# Side-chain replacements in a minibinder against a transcriptional regulator

The target was a transcriptional regulator.

Target sequence: MEKLTIQEEEVMLYIWSIGDCFVKEIVSKFPDPKPPYTTVASIVNNLKRKGYVAAQRFGNTYQYTPLIKQSEYKRTFMGGVVQNYFANSYKEMVSFFAKEQKISADDLKDIINLIEKGKEK

Starting minibinder: MRYTREEARQLFYSIERYAKRRGNRRLLNAIQLGYRLLRMFGGPNAPYYSEDNFYYDEDLYFSEEEYDLMRDAYRLGFRLFTAAVREYRYLISQ

Nothing was measured in the lab: both the structures and the effect of each replacement were computed predictions.

## 1. p.Tyr61Asp

Binder Tyr61, in the loop before helix 3, was replaced with aspartate. The tyrosine had hydrogen bonded to target Arg75 through its backbone. This variant was predicted to bind more tightly and became the working design.

Asp61 kept the backbone bond and added a hydrogen bond to target Ser71. Farther along, binder Asp72 and Glu87 formed salt bridges with target Lys117 and Lys102, respectively. The new bond, or simply a smaller side chain, may have helped the loop and helix 3 settle against the target.

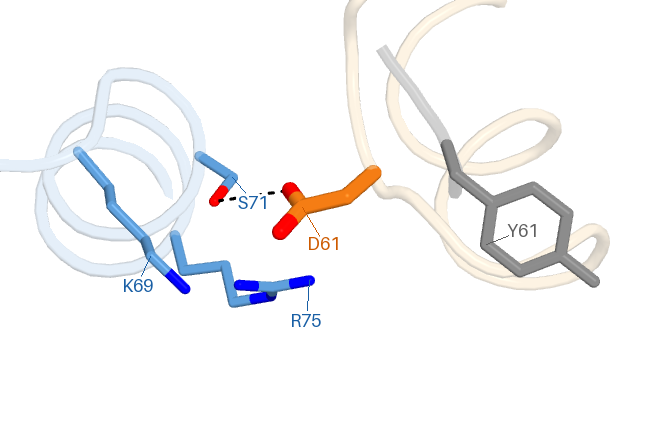
The p.Tyr61Asp site, with the old binder laid onto the new pose, the old side chain gray, the new one orange, and target Lys69, Ser71 and Arg75 blue. Only one of the repeated predictions is pictured each time, with dashes for its possible hydrogen bonds; the discussion ignores those that don't recur across predictions.

## 2. p.Ala83Glu

In binder helix 3, glutamate replaced Ala83, which had rested against target Lys102. The modelled interface deteriorated, and alanine stayed.

Glu83 lay against target Phe97, and the salt bridge from binder Glu87 to target Lys102 disappeared. A carboxylate is costly to strip of water, and an aromatic neighbor probably offered little in return.

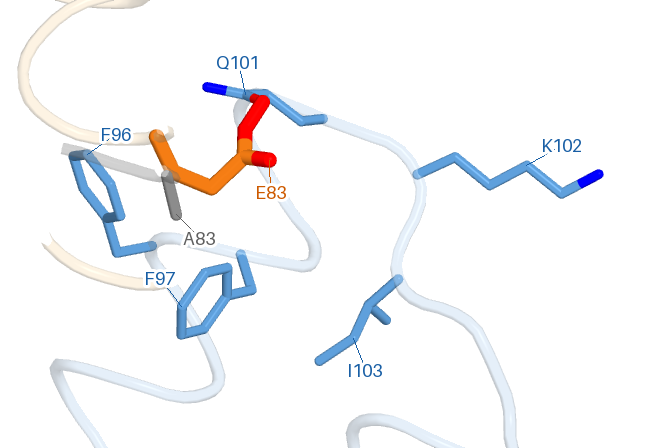
The p.Ala83Glu site with target Phe96, Phe97, Gln101, Lys102 and Ile103.

## 3. p.Leu69Phe

Binder Leu69, which touched target Leu114 from helix 3, became phenylalanine. Predicted binding was about the same, so the working design kept leucine.

The ring reached target Met78 and Lys117 as well as Leu114, but binder Ala73 lost target Met78 and binder Phe41 lost target Lys74. The extra bulk seemed to redistribute the packing without improving it.

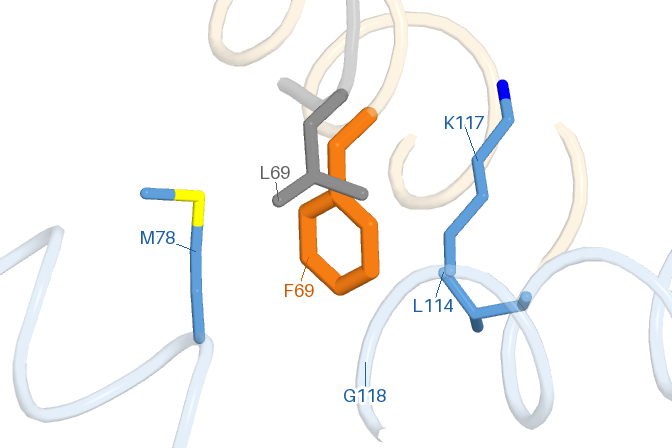
The p.Leu69Phe replacement beside target Met78, Leu114, Lys117 and Gly118.

## 4. p.Glu66Gln

Glutamine replaced Glu66, which lay against target Arg75 from early in binder helix 3 and formed a salt bridge with it. The variant was expected to be a far weaker binder and was set aside.

Gln66 only grazed that arginine, and binder Arg36, Ala73 and Ala83 also lost contacts. Because glutamine has nearly the shape of glutamate, the missing negative charge was the likeliest cause.

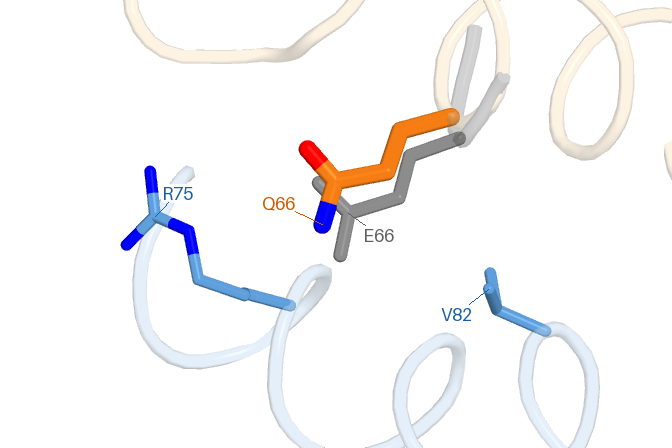
The p.Glu66Gln site with target Arg75 and Val82, the old binder overlaid on the new pose.

## 5. p.Asp61Ala

Back in the binder loop, alanine replaced Asp61, which hydrogen bonded to target Ser71 and, through its backbone, to target Arg75. The modelled interface fared about as well as before, and Asp61 was retained.

Ala61 made neither bond and merely brushed the arginine. Those bonds therefore looked dispensable, suggesting that the earlier gain here owed more to removing the tyrosine ring.

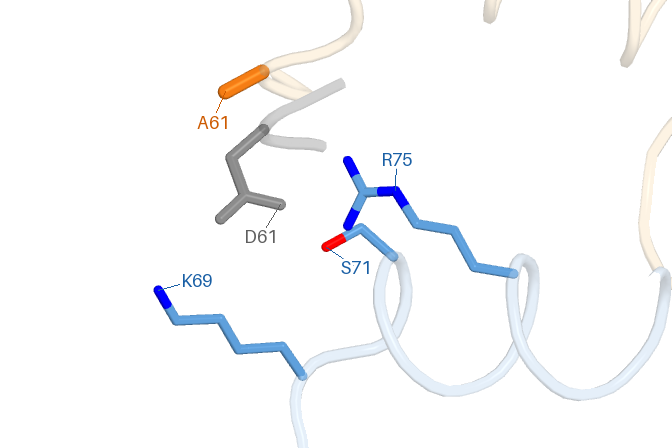
The p.Asp61Ala replacement with target Lys69, Ser71 and Arg75.

## 6. p.Tyr90Asp

Near the end of helix 3, binder Tyr90 had only a glancing contact with target Lys102 before it was changed to aspartate. This variant was predicted to bind more weakly and was not carried forward.

Asp90 found no lasting partner, the binder shifted, and its Asp72 lost the salt bridge to target Lys117. Local contacts did not explain the loss, although aspartate's poor fit to helices may have contributed.

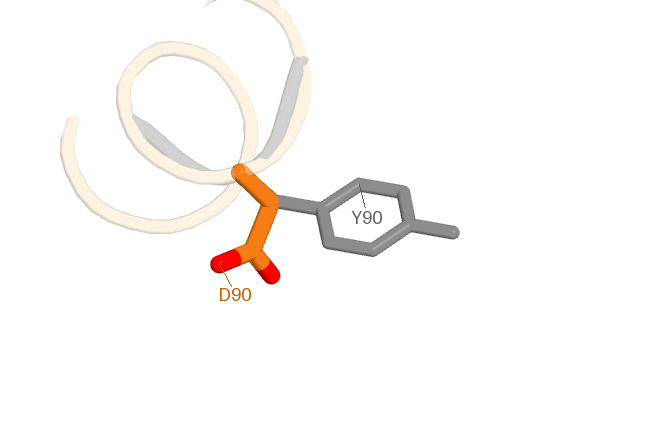
The p.Tyr90Asp site, with the old binder laid onto the new pose and no target residue near enough to draw.

## 7. p.Arg79Glu

This replacement reversed the charge of Arg79 in binder helix 3, which formed salt bridges with target Asp107 and Asp110. The modelled interface deteriorated, leaving the working design unchanged.

The binder moved, and Glu79 instead hydrogen bonded to target Tyr90 and paired with target Lys119. Repulsion from the two aspartates plausibly drove the rearrangement, and the new partners apparently did not compensate.

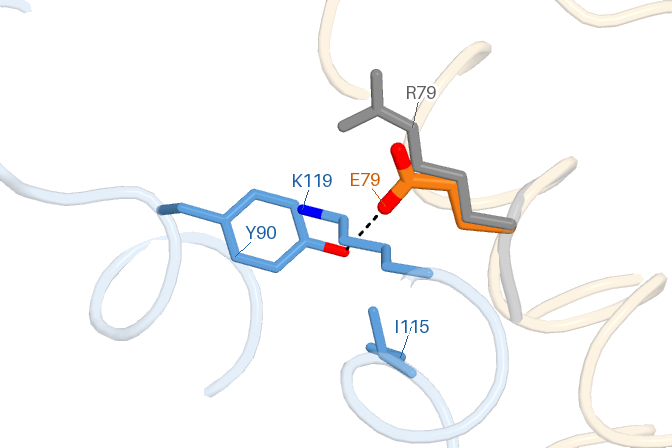
The p.Arg79Glu site with target Tyr90, Ile115 and Lys119, the old binder superposed on the new pose.

## 8. p.Ala73Leu

Leucine replaced Ala73, a binder helix 3 residue in contact with target Met78. Expected to be a stronger binder, this variant became the working design, with Asp61 still in place.

Leu73 kept that contact, and binder Met70 joined it against the same methionine, although binder Glu87 lost its salt bridge to target Lys102. The longer aliphatic side chain probably filled this hydrophobic patch better than a methyl group could.

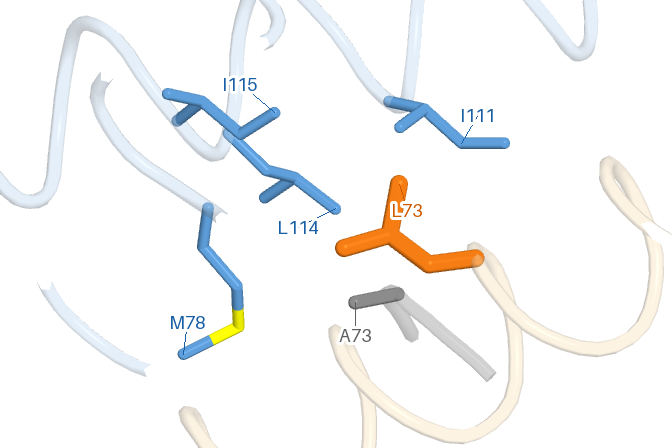
The p.Ala73Leu replacement among target Met78, Ile111, Leu114 and Ile115.

## 9. p.Glu6Ala

In binder helix 1, Glu6 lay against target Pro31 and Asp32 and was shortened to alanine. Predicted binding hardly moved, and the replacement was not adopted.

Ala6 still touched the proline but no longer reached the aspartate. Contact between two acidic residues had presumably been worth little.

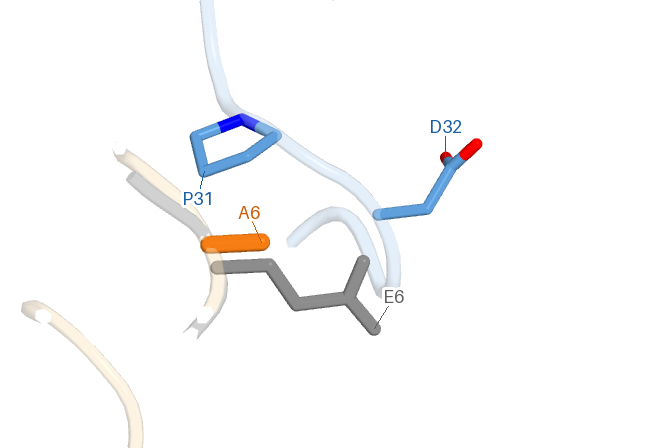
The p.Glu6Ala site beside target Pro31 and Asp32.

## 10. p.Phe41Trp

Tryptophan replaced Phe41, which sat against target Phe77 and Met78 from binder helix 2. The variant was expected to bind about equally well, so phenylalanine remained.

Trp41 leaned on target Lys74 instead, while binder Phe62 lost that lysine and binder Arg39 gained a salt bridge to target Glu10. These exchanges may have cancelled out.

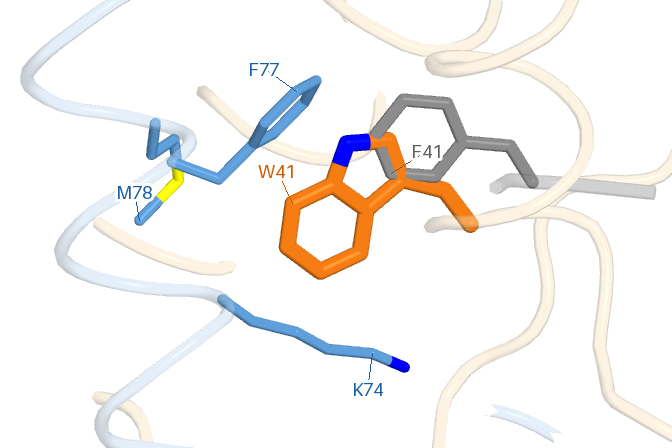
The p.Phe41Trp replacement with target Lys74, Phe77 and Met78.

## 11. p.Asn29His

Binder Asn29, in helix 2, skimmed target Ser89 and Met93 and was exchanged for histidine. The modelled interface was neither better nor worse, and asparagine stayed.

His29 made fuller contact with target Met93, with no changes elsewhere. A fairly polar ring on a methionine perhaps added too little to matter.

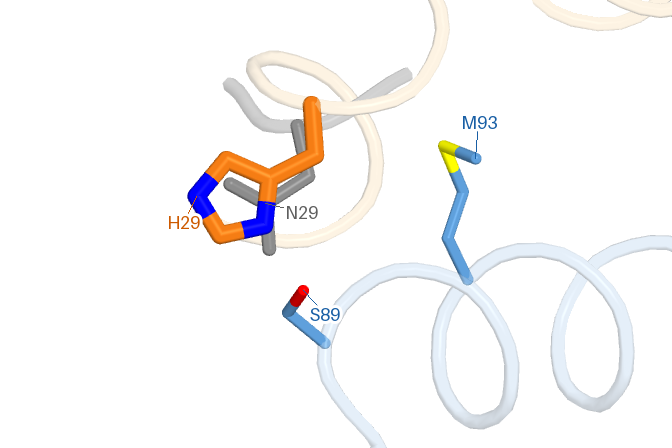
The p.Asn29His site with target Ser89 and Met93.

## 12. p.Leu69Ala

Leu69 in binder helix 3, by now resting on target Met78, was trimmed to alanine. The modelled interface improved, and Ala69 joined Asp61 and Leu73 in the working design.

Ala69 touched target Leu114, as did binder Asp68, and binder Glu65 reached target Lys117. Binder Arg79 gave up its salt bridge to target Asp107. With Leu73 already covering the methionine one turn away, a small residue may have let this end of the binder helix approach the target more closely.

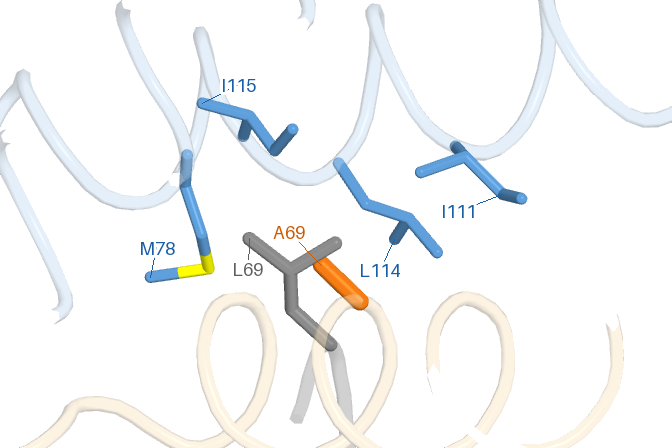
The p.Leu69Ala replacement among target Met78, Ile111, Leu114 and Ile115.

## 13. p.Leu80Arg

Arginine replaced Leu80, which nestled against target Met93 and Ile103 from binder helix 3. The variant was predicted to bind far more weakly and was dropped.

Arg80 paired with target Glu92 in a shifted pose, and binder Ala30 came away from target Met93 and Phe97. The hydrophobic site probably could not accommodate a charge, and a salt bridge seemed a poor substitute for the lost packing.

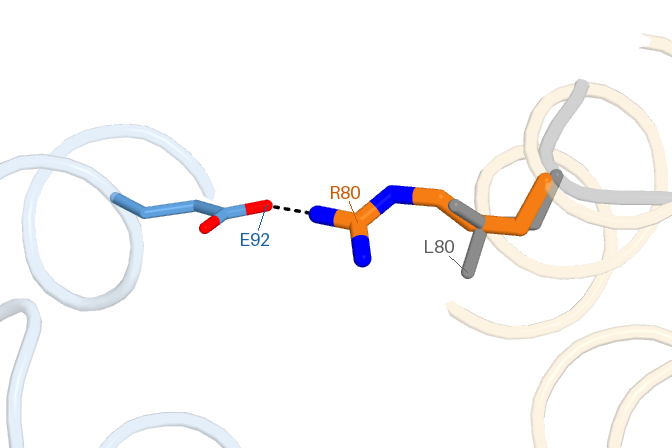
The p.Leu80Arg site with target Glu92, the old binder laid onto the new pose.

## 14. p.Leu73Lys

Binder Leu73, which contacted target Met78, Val81 and Ile111 from helix 3, became lysine. Expected binding was roughly unchanged, and the working design kept leucine.

Lys73 lay along target Met78 and Val82 and hydrogen bonded to the backbone of target Gly118. Its methylene chain may have stood in for leucine while the amine found a polar partner. The whole binder shifted, however, and its Ala30 and Leu33 lost hydrophobic contacts, so the comparison was not purely local.

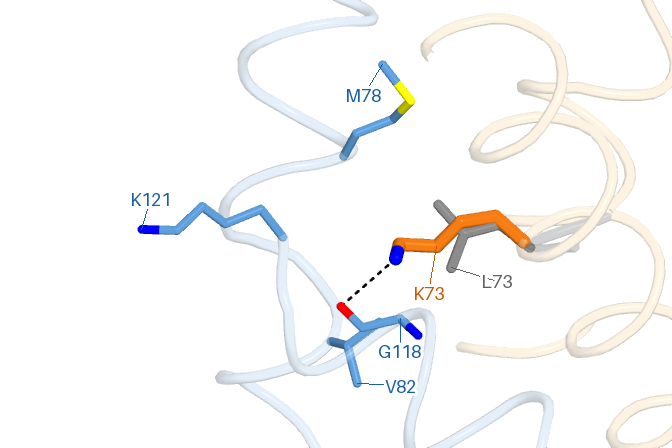
The p.Leu73Lys site with target Met78, Val82, Gly118 and Lys121, the old binder overlaid on the new pose.

## 15. p.Tyr35Gln

In binder helix 2, glutamine replaced Tyr35, which only just reached target Glu10. The modelled interface held steady, and the replacement was not kept.

Gln35 had no persistent contact with the target, consistent with a peripheral position where neither side chain contributed much.

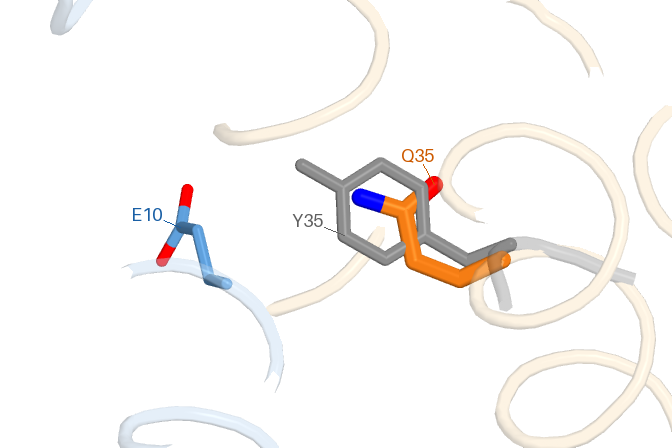
The p.Tyr35Gln replacement near target Glu10.

## 16. p.Gln32Met

Gln32 of binder helix 2, which lay against target Ile6, was changed to methionine. The variant was predicted to bind about as tightly as the working design, which retained glutamine.

Met32 touched the same isoleucine. The two side chains have similar reach, which may have mattered more here than polarity.

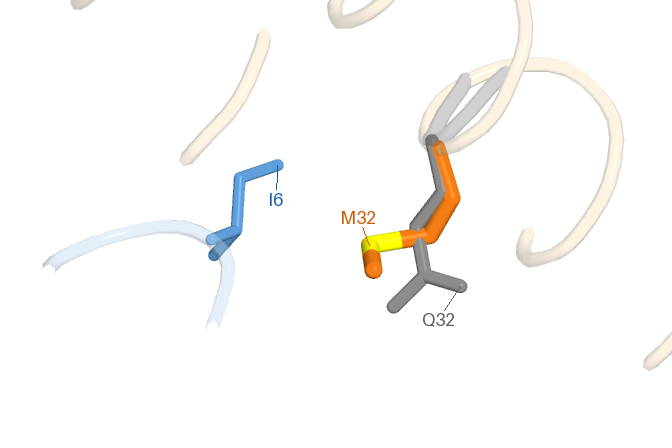
The p.Gln32Met site beside target Ile6.

## 17. p.Leu80Met

Methionine took the place of binder Leu80, the helix 3 partner of target Met93 and Ile103. This variant was expected to be a weaker binder, so leucine stayed.

Met80 held no stable target contact. Binder Ala30 lost target Met93 and Phe97, and binder Leu33 lost target Tyr90. Taken with the arginine result, this suggested that the site depended on leucine's branched shape as well as its hydrophobicity, and that it helped keep helix 2 seated.

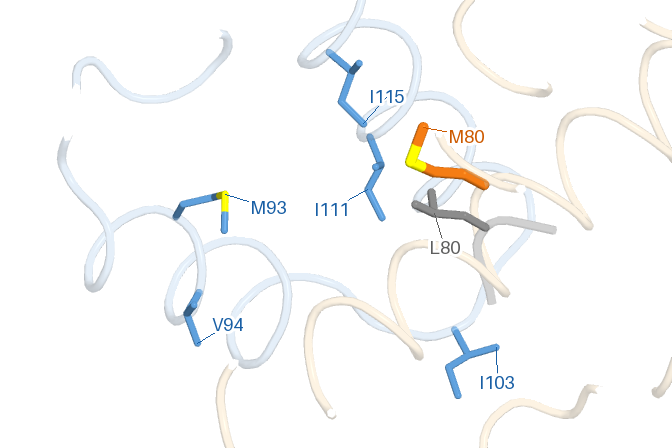
The p.Leu80Met replacement with target Met93, Val94, Ile103, Ile111 and Ile115.

## The best design and what the predictions favored

The best design combined p.Tyr61Asp, p.Ala73Leu and p.Leu69Ala, and was predicted, with a confidently modelled interface, to bind far more tightly than the starting minibinder.

Final sequence: MRYTREEARQLFYSIERYAKRRGNRRLLNAIQLGYRLLRMFGGPNAPYYSEDNFYYDEDLDFSEEEYDAMRDLYRLGFRLFTAAVREYRYLISQ

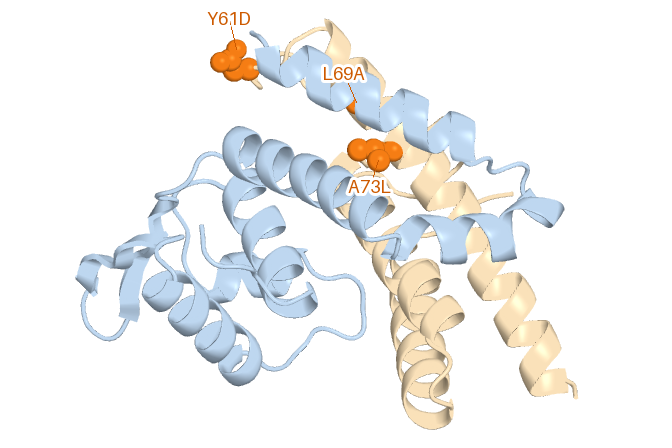
The whole final complex, with the target pale blue, the binder pale orange and the side chains that differ from the start as orange spheres.

Among the positions tested, the predictions depended most on two in binder helix 3. They favored a negative charge at position 66, opposite target Arg75, and leucine at position 80, against target Met93 and Ile103. Between these, they favored a small residue at 69, facing target Leu114, and a side chain with a substantial aliphatic part at 73, over target Met78. At binder loop position 61, aspartate did better than tyrosine, and alanine served about equally well.

Binder helices 1 and 2 supplied much of the remaining modelled interface. Their Leu37, Met40 and Phe41 gathered around target Phe77, while their Arg9, Arg36 and Arg39 formed salt bridges with the target's acidic Glu9 and Glu10. Of these binder residues only Phe41 was varied, and its replacement made little difference, like those at positions 6, 29, 32 and 35.

The predictions argued against neutralizing binder Glu66, exchanging Leu80 for arginine or even methionine, and placing acidic side chains at binder positions 79, 83 or 90.